User: The target is a ferrous iron transporter FeoA-like domain-containing protein from Actinomycetes, possibly just one domain of it. Where does this nanobody sit on it?

Target: MNALSLAKAPIGQPLTLVRAEGTPESCRRLSALGIRRGAQVLLMHTTAGGGRVMQVAGSRIALDRSMLGKLFVEPAPCDDDLGGTAA

Starting nanobody: EVQLLESGGGEVQPGGSLRLSCAASGFTASSYLMSWYRQAPGKQREWVSVIFKDGSSNYAESVKGRFTISRDNAKNTLYLQMSSLRAEDTAVYYCAKIEERGGGIIHYWGQGTLVTVKP

Predicted structure:
């Protein structure tokens, strides 16, 4: 219901990965890159061919459109951030 | 120390316009992703807009074409120009600094400014 394909998610909105589709092998590969359930991701820009570059796990990673369509996200929760921090 | 101070909120009629400001201190706003969020009563805080370091911007679908994010680097201030306002735009609006840290994404929030669109 609230999950949105990473191929359709807005660039610039912080997101949380909630589901990845694919073989166990492909999911393991993504997890090794930090792309796993609970990861915070931020789409930075698009690439040629409908791919996108995203910030995840301290790195920028480019994924093609097909891979993006297999990753599902929701808006990142705000409750544990440094919002309005003691400052 | 990061501080964000929103202002410019108030009451407005449907179809009206307001410009929100966010004065940043303790950091250079043009060196980070800056965003606006809003929170209507009883709802979760939702993303509204972003401006990237290079000045490019993006918007939530619900506000595209009505809202414009911008930045005045000399004043270290972020703006949100709102037009064609609707009742559903009523919310507390928050400025946010977005920072990658420790593998995650961290928001630094201001205290918010209330926008009320009267029916």
């Amino acid at each position: 219901m609230n999950a949105l394909s990473l191929a359709k998610a807005p660039i610039g909105q912080p997101l949380t990965l909630v589901r990845a589709e694919g073989t166990p092998e492909s999911c393991r590969r993504l997890s090794a890159l930090g792309i796993r359930r609970g990861a915070q991701v931020l789409l930075m820009h698009t690439t040629a061919g409908g791919g996108r570059v995203m910030q995840v796990a301290g790195s920028r990673i480019a994924l093609d459109r097909s891979m993006l369509g297999k990753l599902f996200v929701e808006p990142a929760p705000c409750d544990d951030d440094l919002g309005g921090t003691a400052a | 120390e990061v501080q964000l101070l929103e202002s410019g909120g108030g009451e407005v009629q449907p179809g009206g316009s307001l410009r929100l400001s966010c004065a940043a201190s303790g950091f250079t706003a043009s060196s980070y992703l800056m965003s606006w969020y809003r929170q209507a009563p009883g709802k979760q805080r939702e993303w509204v807009s972003v401006i990237f370091k290079d000045g490019s911007s993006n918007y939530a679908e619900s506000v595209k074409g009505r809202f414009t994010i911008s930045r005045d680097n000399a004043k270290n201030t972020l703006y949100l120009q709102m037009s064609s306002l609707r009742a559903e735009d009523t919310a507390v609006y928050y400025c946010a600094k977005i920072e990658e840290r420790g593998g995650g994404i961290i928001h630094y929030w201001g205290q918010g400014t209330l926008v009320t669109v009267k029916p």

Model: The site centers on the target's loop from Pro10 to Pro14 and strand from Gln40 to His45, with Gln55 and the tail around Cys78 also involved. All structures here are modeled, and every verdict on binding is a prediction drawn from them, not a measurement. Numbering is sequential along each chain and follows no antibody scheme. Each mutant is made from, and compared with, the best design so far, called the baseline.

User: In CDR3, histidine 107 rests on the target's Pro14. What does histidine 107 to serine do?

Model: The calculation has no real preference. Serine finds no lasting partner, the pose shifts, and the binder's Lys53 ends up near the target's like-charged Arg60. The histidine's contact appears dispensable.

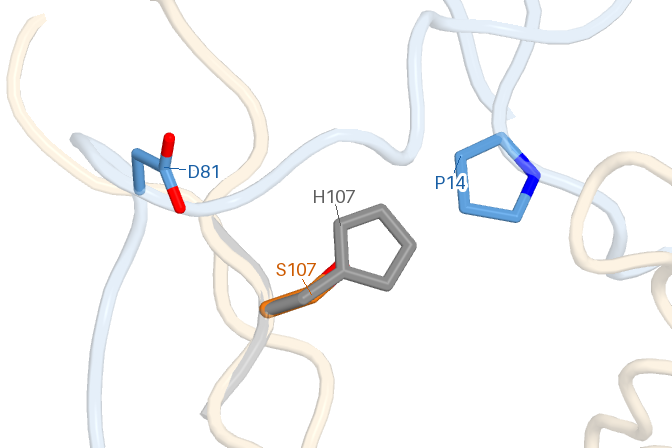
Histidine 107 (gray) to serine (orange), with target Pro14 and Asp81 in blue. The close-ups each come from a single predicted structure, whose polar contacts are dashed; the description keeps to bonds found in a majority of the models.

User: And glycine 103 to alanine, where CDR3 grazes the target's Ala57 and Gly58?

Model: By the model, binding is about as likely as before. The added methyl settles against target Ala57, apparently too small a gain to matter.

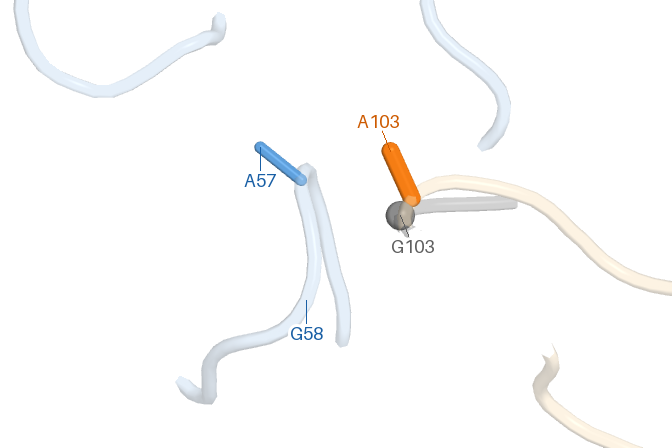
Glycine 103 to alanine, with target Ala57 and Gly58.

User: In CDR2, asparagine 58 hydrogen-bonds to the backbone of target Ile11. What about asparagine 58 to aspartate?

Model: That is strongly disfavored by the calculation, and no reliable pose emerges. Aspartate has a similar shape but is charged and cannot donate a hydrogen bond, so it probably cannot pair with that backbone as the amide does.

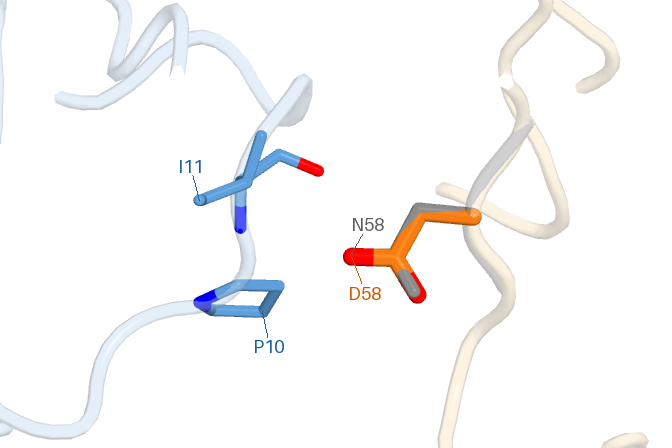
Asparagine 58 to aspartate, overlaid on the baseline pose, with target Pro10 and Ile11.

User: How does isoleucine 106 to methionine fare? This CDR3 residue leans on target Leu82.

Model: It comes out level with the baseline in the calculation. Methionine holds no consistent contact, which suggests that touching Leu82 contributes little.

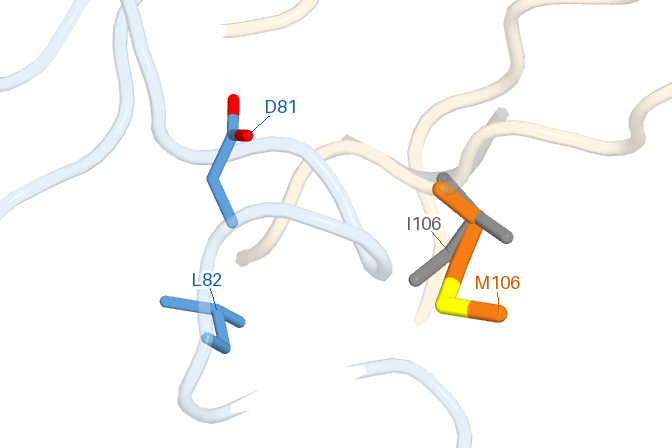
Isoleucine 106 to methionine, with target Asp81 and Leu82.

User: What about valine 50 to leucine, where CDR2 lies against target Gly12?

Model: This mutant is far less likely to bind, by the model, which cannot place it with confidence. Glycine lets a partner come very close to the backbone, so there may be no room for a longer side chain.

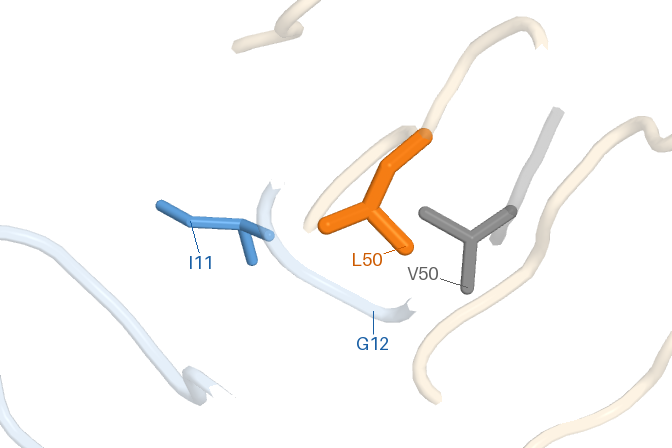
Valine 50 to leucine, with target Ile11 and Gly12.

User: Nearby in CDR2, phenylalanine 52 covers target Ile11, Gly12 and Met44. What comes of phenylalanine 52 to aspartate?

Model: The calculation disfavors it heavily and yields no trustworthy complex. A short, charged group is presumably a poor replacement for a ring on this greasy patch.

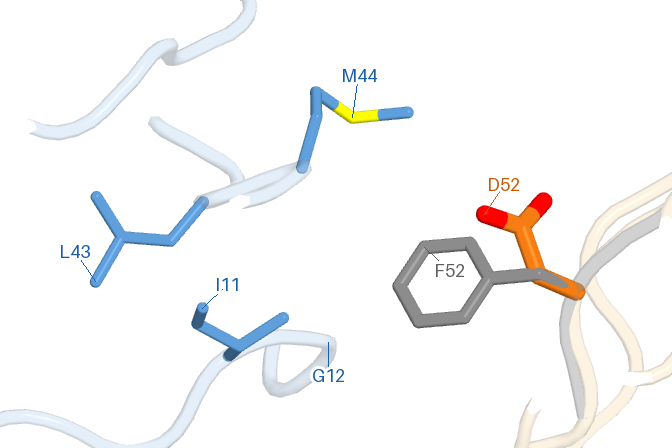
Phenylalanine 52 to aspartate, overlaid on the baseline pose, with target Ile11, Gly12, Leu43 and Met44.

User: And phenylalanine 52 to histidine, over the same three residues?

Model: Binding is again much less likely, by the model, and the placement is uncertain. A ring alone seems insufficient, since histidine is smaller and more polar than phenylalanine.

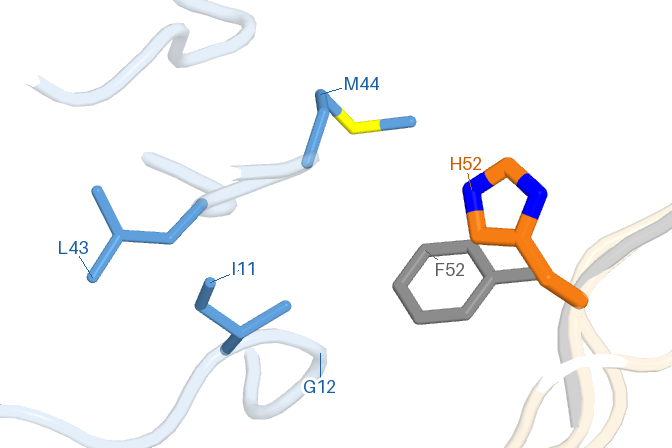
Phenylalanine 52 to histidine, overlaid on the baseline pose, with target Ile11, Gly12, Leu43 and Met44.

User: In CDR3, isoleucine 105 touches target Pro14, Gln40, Val41 and Leu42, and its backbone hydrogen-bonds to Gln40. What does isoleucine 105 to valine do?

Model: It is disfavored by the calculation. Valine keeps only the Pro14 contact, although the binder's His107 gains a backbone hydrogen bond to target Asp81. The shorter side chain probably cannot span loop and strand.

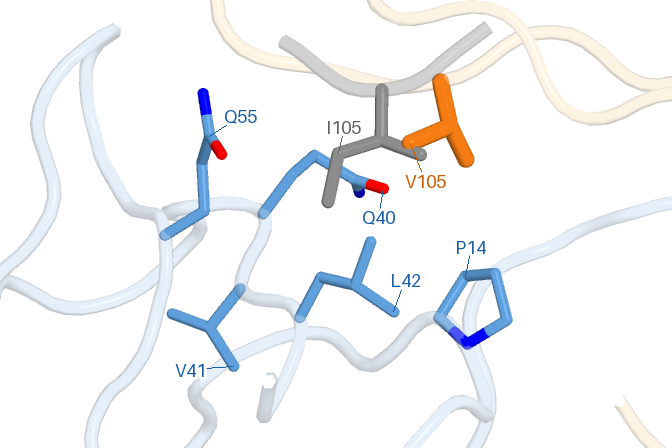
Isoleucine 105 to valine, with target Pro14, Gln40, Val41, Leu42 and Gln55.

User: What about serine 56 to arginine? This CDR2 serine has no regular contact with the target.

Model: The mutant is far more likely to bind, by the model, and becomes the baseline. Arginine hydrogen-bonds to the backbone of target Met44, so its length likely supplies an anchor beyond serine's reach.

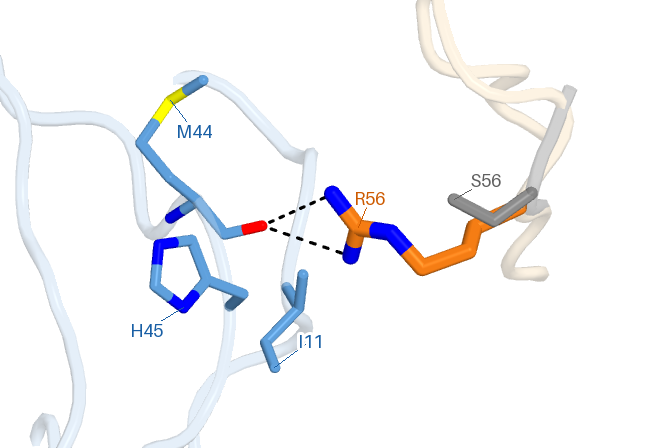
Serine 56 to arginine, with target Ile11, Met44 and His45.

User: How about asparagine 58 to leucine, at the hydrogen bond to target Ile11?

Model: The calculation sharply disfavors it and gives no dependable pose. Leucine's side chain cannot hydrogen-bond, and it may also cover a polar backbone group without satisfying it.

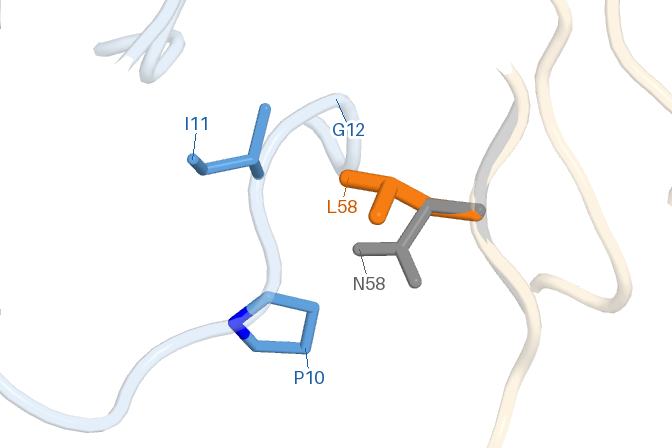
Asparagine 58 to leucine, overlaid on the baseline pose, with target Pro10, Ile11 and Gly12.

User: In CDR1, leucine 33 sits against target Leu42. What happens with leucine 33 to isoleucine?

Model: The modeled chance of binding hardly moves. Isoleucine only brushes target Leu42 and Met44, so a similar nonpolar residue seems adequate even with looser contact.

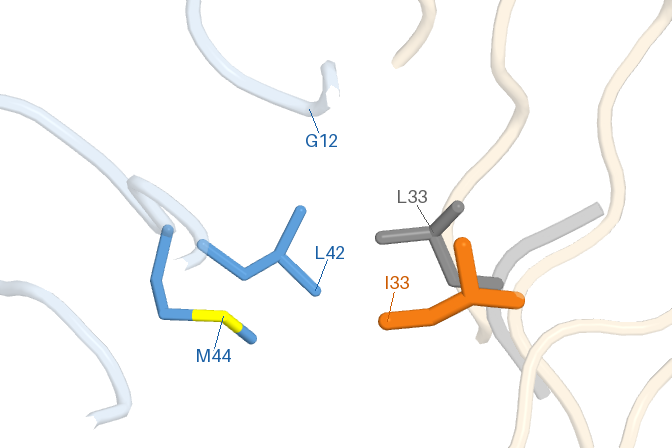
Leucine 33 to isoleucine, with target Gly12, Leu42 and Met44.

User: And isoleucine 106 to alanine? In this baseline, the isoleucine has no persistent target partner.

Model: It is neither favored nor disfavored by the calculation. The pose moves and alanine also lacks a stable contact, consistent with this side chain doing little at the interface.

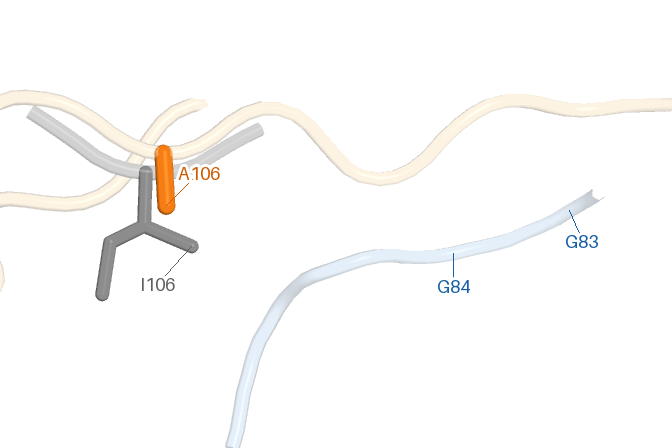
Isoleucine 106 to alanine, with target Gly83 and Gly84.

User: What does asparagine 58 to glycine do, again where the binder bonds to target Ile11?

Model: By the model, it is less likely to bind. Glycine just skims Ile11, and the binder's Ile105 loses target Val41 and Leu42. The penalty is milder than with aspartate or leucine, perhaps because glycine removes the bond without inserting a mismatched group.

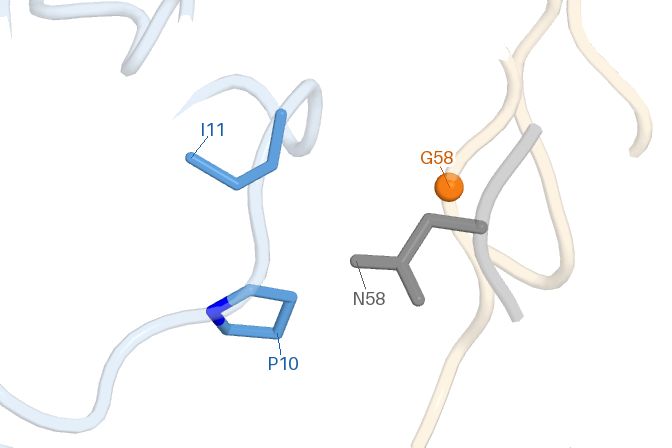
Asparagine 58 to glycine, with target Pro10 and Ile11.

User: The binder's Arg56 bonds to the backbone of target Met44. What about arginine 56 to threonine?

Model: The calculation disfavors this substitution, so arginine stays. Like serine, threonine makes no sustained contact, supporting the idea that reach matters here.

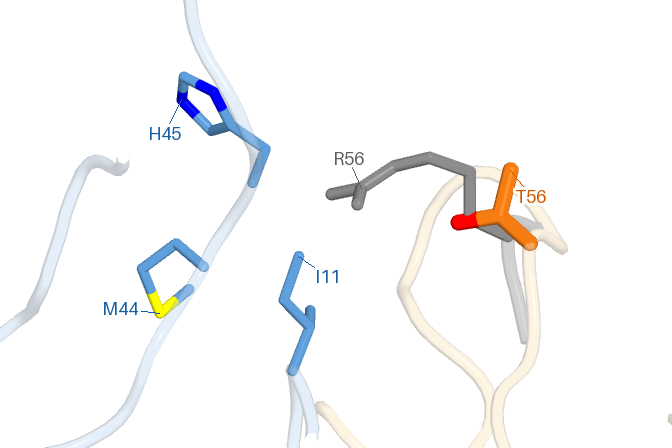
Arginine 56 to threonine, with target Ile11, Met44 and His45.

User: How does leucine 33 to arginine fare, at the contact with target Leu42?

Model: It is much less likely to bind, by the model. Arginine still lies against Leu42, and the binder's Glu100 gains a hydrogen bond to target Gln55, so the contacts do not explain the drop. One possibility is the cost of burying a charge in nonpolar surroundings.

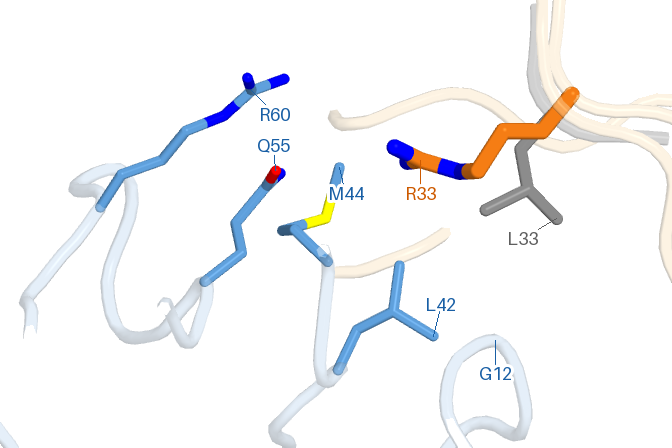
Leucine 33 to arginine, with target Gly12, Leu42, Met44, Gln55 and Arg60.

User: And glycine 104 to aspartate, where CDR3 lightly meets target Gln40?

Model: The calculation is essentially indifferent. Aspartate touches Gln40 just as lightly, while the binder's Ile105 loses target Leu42. The new charge may simply remain exposed to water.

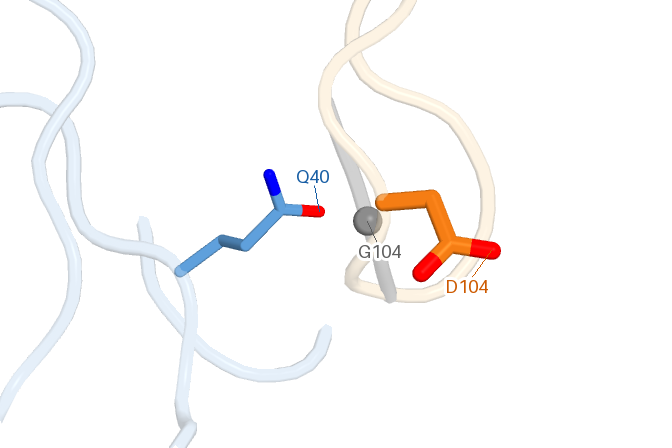
Glycine 104 to aspartate, with target Gln40.

User: What about histidine 107 to tyrosine, on target Pro14?

Model: Predicted binding stays about the same. Tyrosine keeps Pro14 and adds target Cys78, but the binder's Ile105 comes away from target Val41 and Leu42. Gain and loss may cancel.

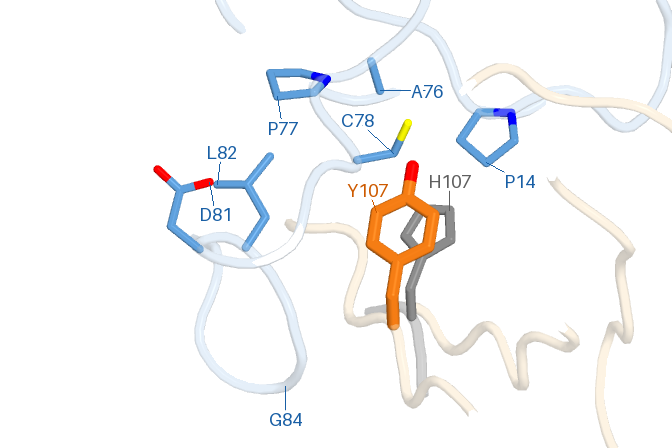
Histidine 107 to tyrosine, with target Pro14, Cys78 and neighboring tail residues.

User: What happens with isoleucine 105 to tyrosine, where the binder meets target Pro14 and Gln40 through Leu42?

Model: It is favored by the calculation and joins Arg56 in the baseline. Tyrosine keeps those contacts and the backbone bond to Gln40, and adds a hydrogen bond to target Gln55. Meanwhile, the binder's Trp47 loses target Gly12, and its Glu100 loses Gln55. The benefit could come from the larger ring or the new bond.

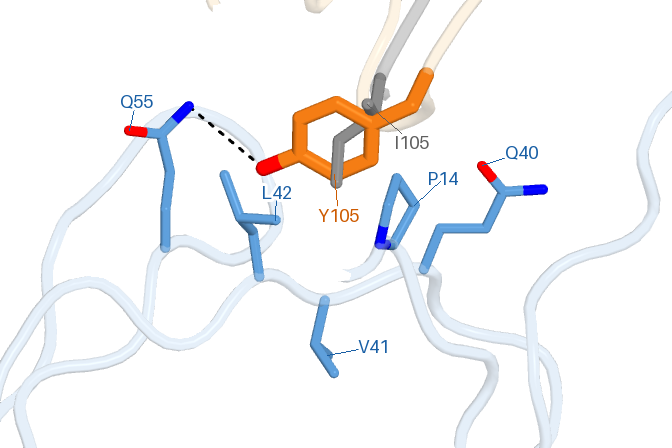
Isoleucine 105 to tyrosine, with target Pro14, Gln40, Val41, Leu42 and Gln55.

User: And tyrosine 105 to phenylalanine, which removes the hydroxyl bonded to target Gln55?

Model: The two are about equally likely to bind, by the model, and tyrosine stays. Phenylalanine retains the other contacts and rests against Gln55, while the binder's Trp47 and Glu100 regain theirs. This suggests that the ring matters more than the hydroxyl.

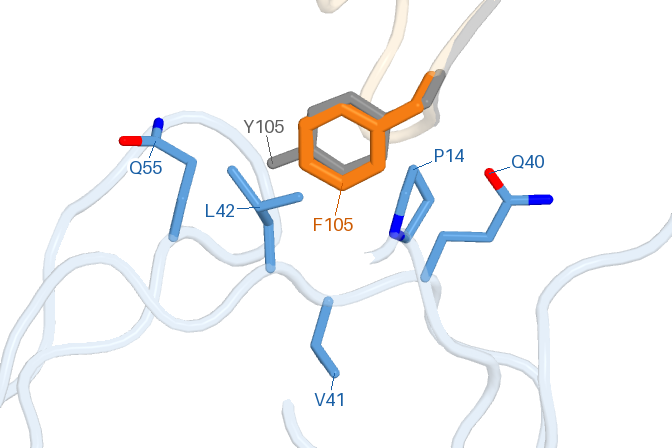
Tyrosine 105 to phenylalanine, with target Pro14, Gln40, Val41, Leu42 and Gln55.

User: Which design is best overall?

Model: The one carrying serine 56 to arginine and isoleucine 105 to tyrosine. The calculation strongly favors it over the start, and its interface is predicted with confidence.

Final nanobody: EVQLLESGGGEVQPGGSLRLSCAASGFTASSYLMSWYRQAPGKQREWVSVIFKDGRSNYAESVKGRFTISRDNAKNTLYLQMSSLRAEDTAVYYCAKIEERGGGYIHYWGQGTLVTVKP

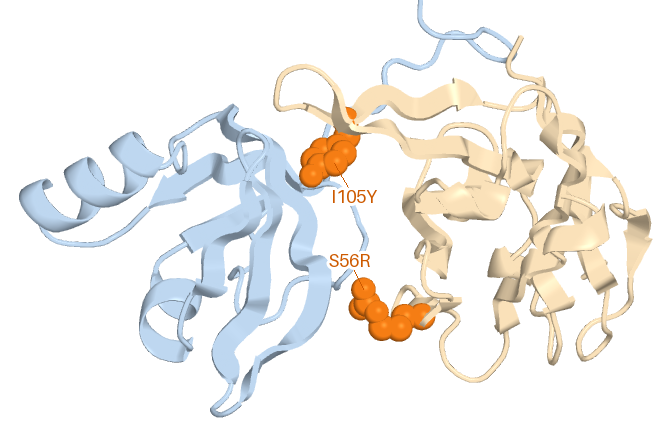
The final complex, with the target in pale blue, the binder in pale orange, and the binder's Arg56 and Tyr105 as orange spheres.

User: So what does this target want from a binder?

Model: The predictions favor nonpolar cover for its loop and strand, together with hydrogen bonds to its backbone. In CDR2, that means compact Val50 against target Gly12, hydrophobic Phe52 over target Ile11 and Met44, and Asn58 and long Arg56 bonding to the backbones of those two residues, respectively. In CDR3, they favor tyrosine or phenylalanine at 105, spanning target Pro14 and Gln40 through Leu42. In CDR1, leucine or isoleucine at 33 suits target Leu42.

The final model also uses the framework, though no mutant tests its importance. The binder's Trp47 meets target Pro10 and Gln13, its Tyr37 and Trp109 meet target Cys78, and its Arg45 forms a salt bridge with target Asp80.

Binder positions 103, 104, 106 and 107 tolerate the substitutions tried, without clear gain. The predictions argue against arginine at 33, extra bulk at 50, polar residues at 52, short side chains at 56 or 105, and giving up the amide at 58.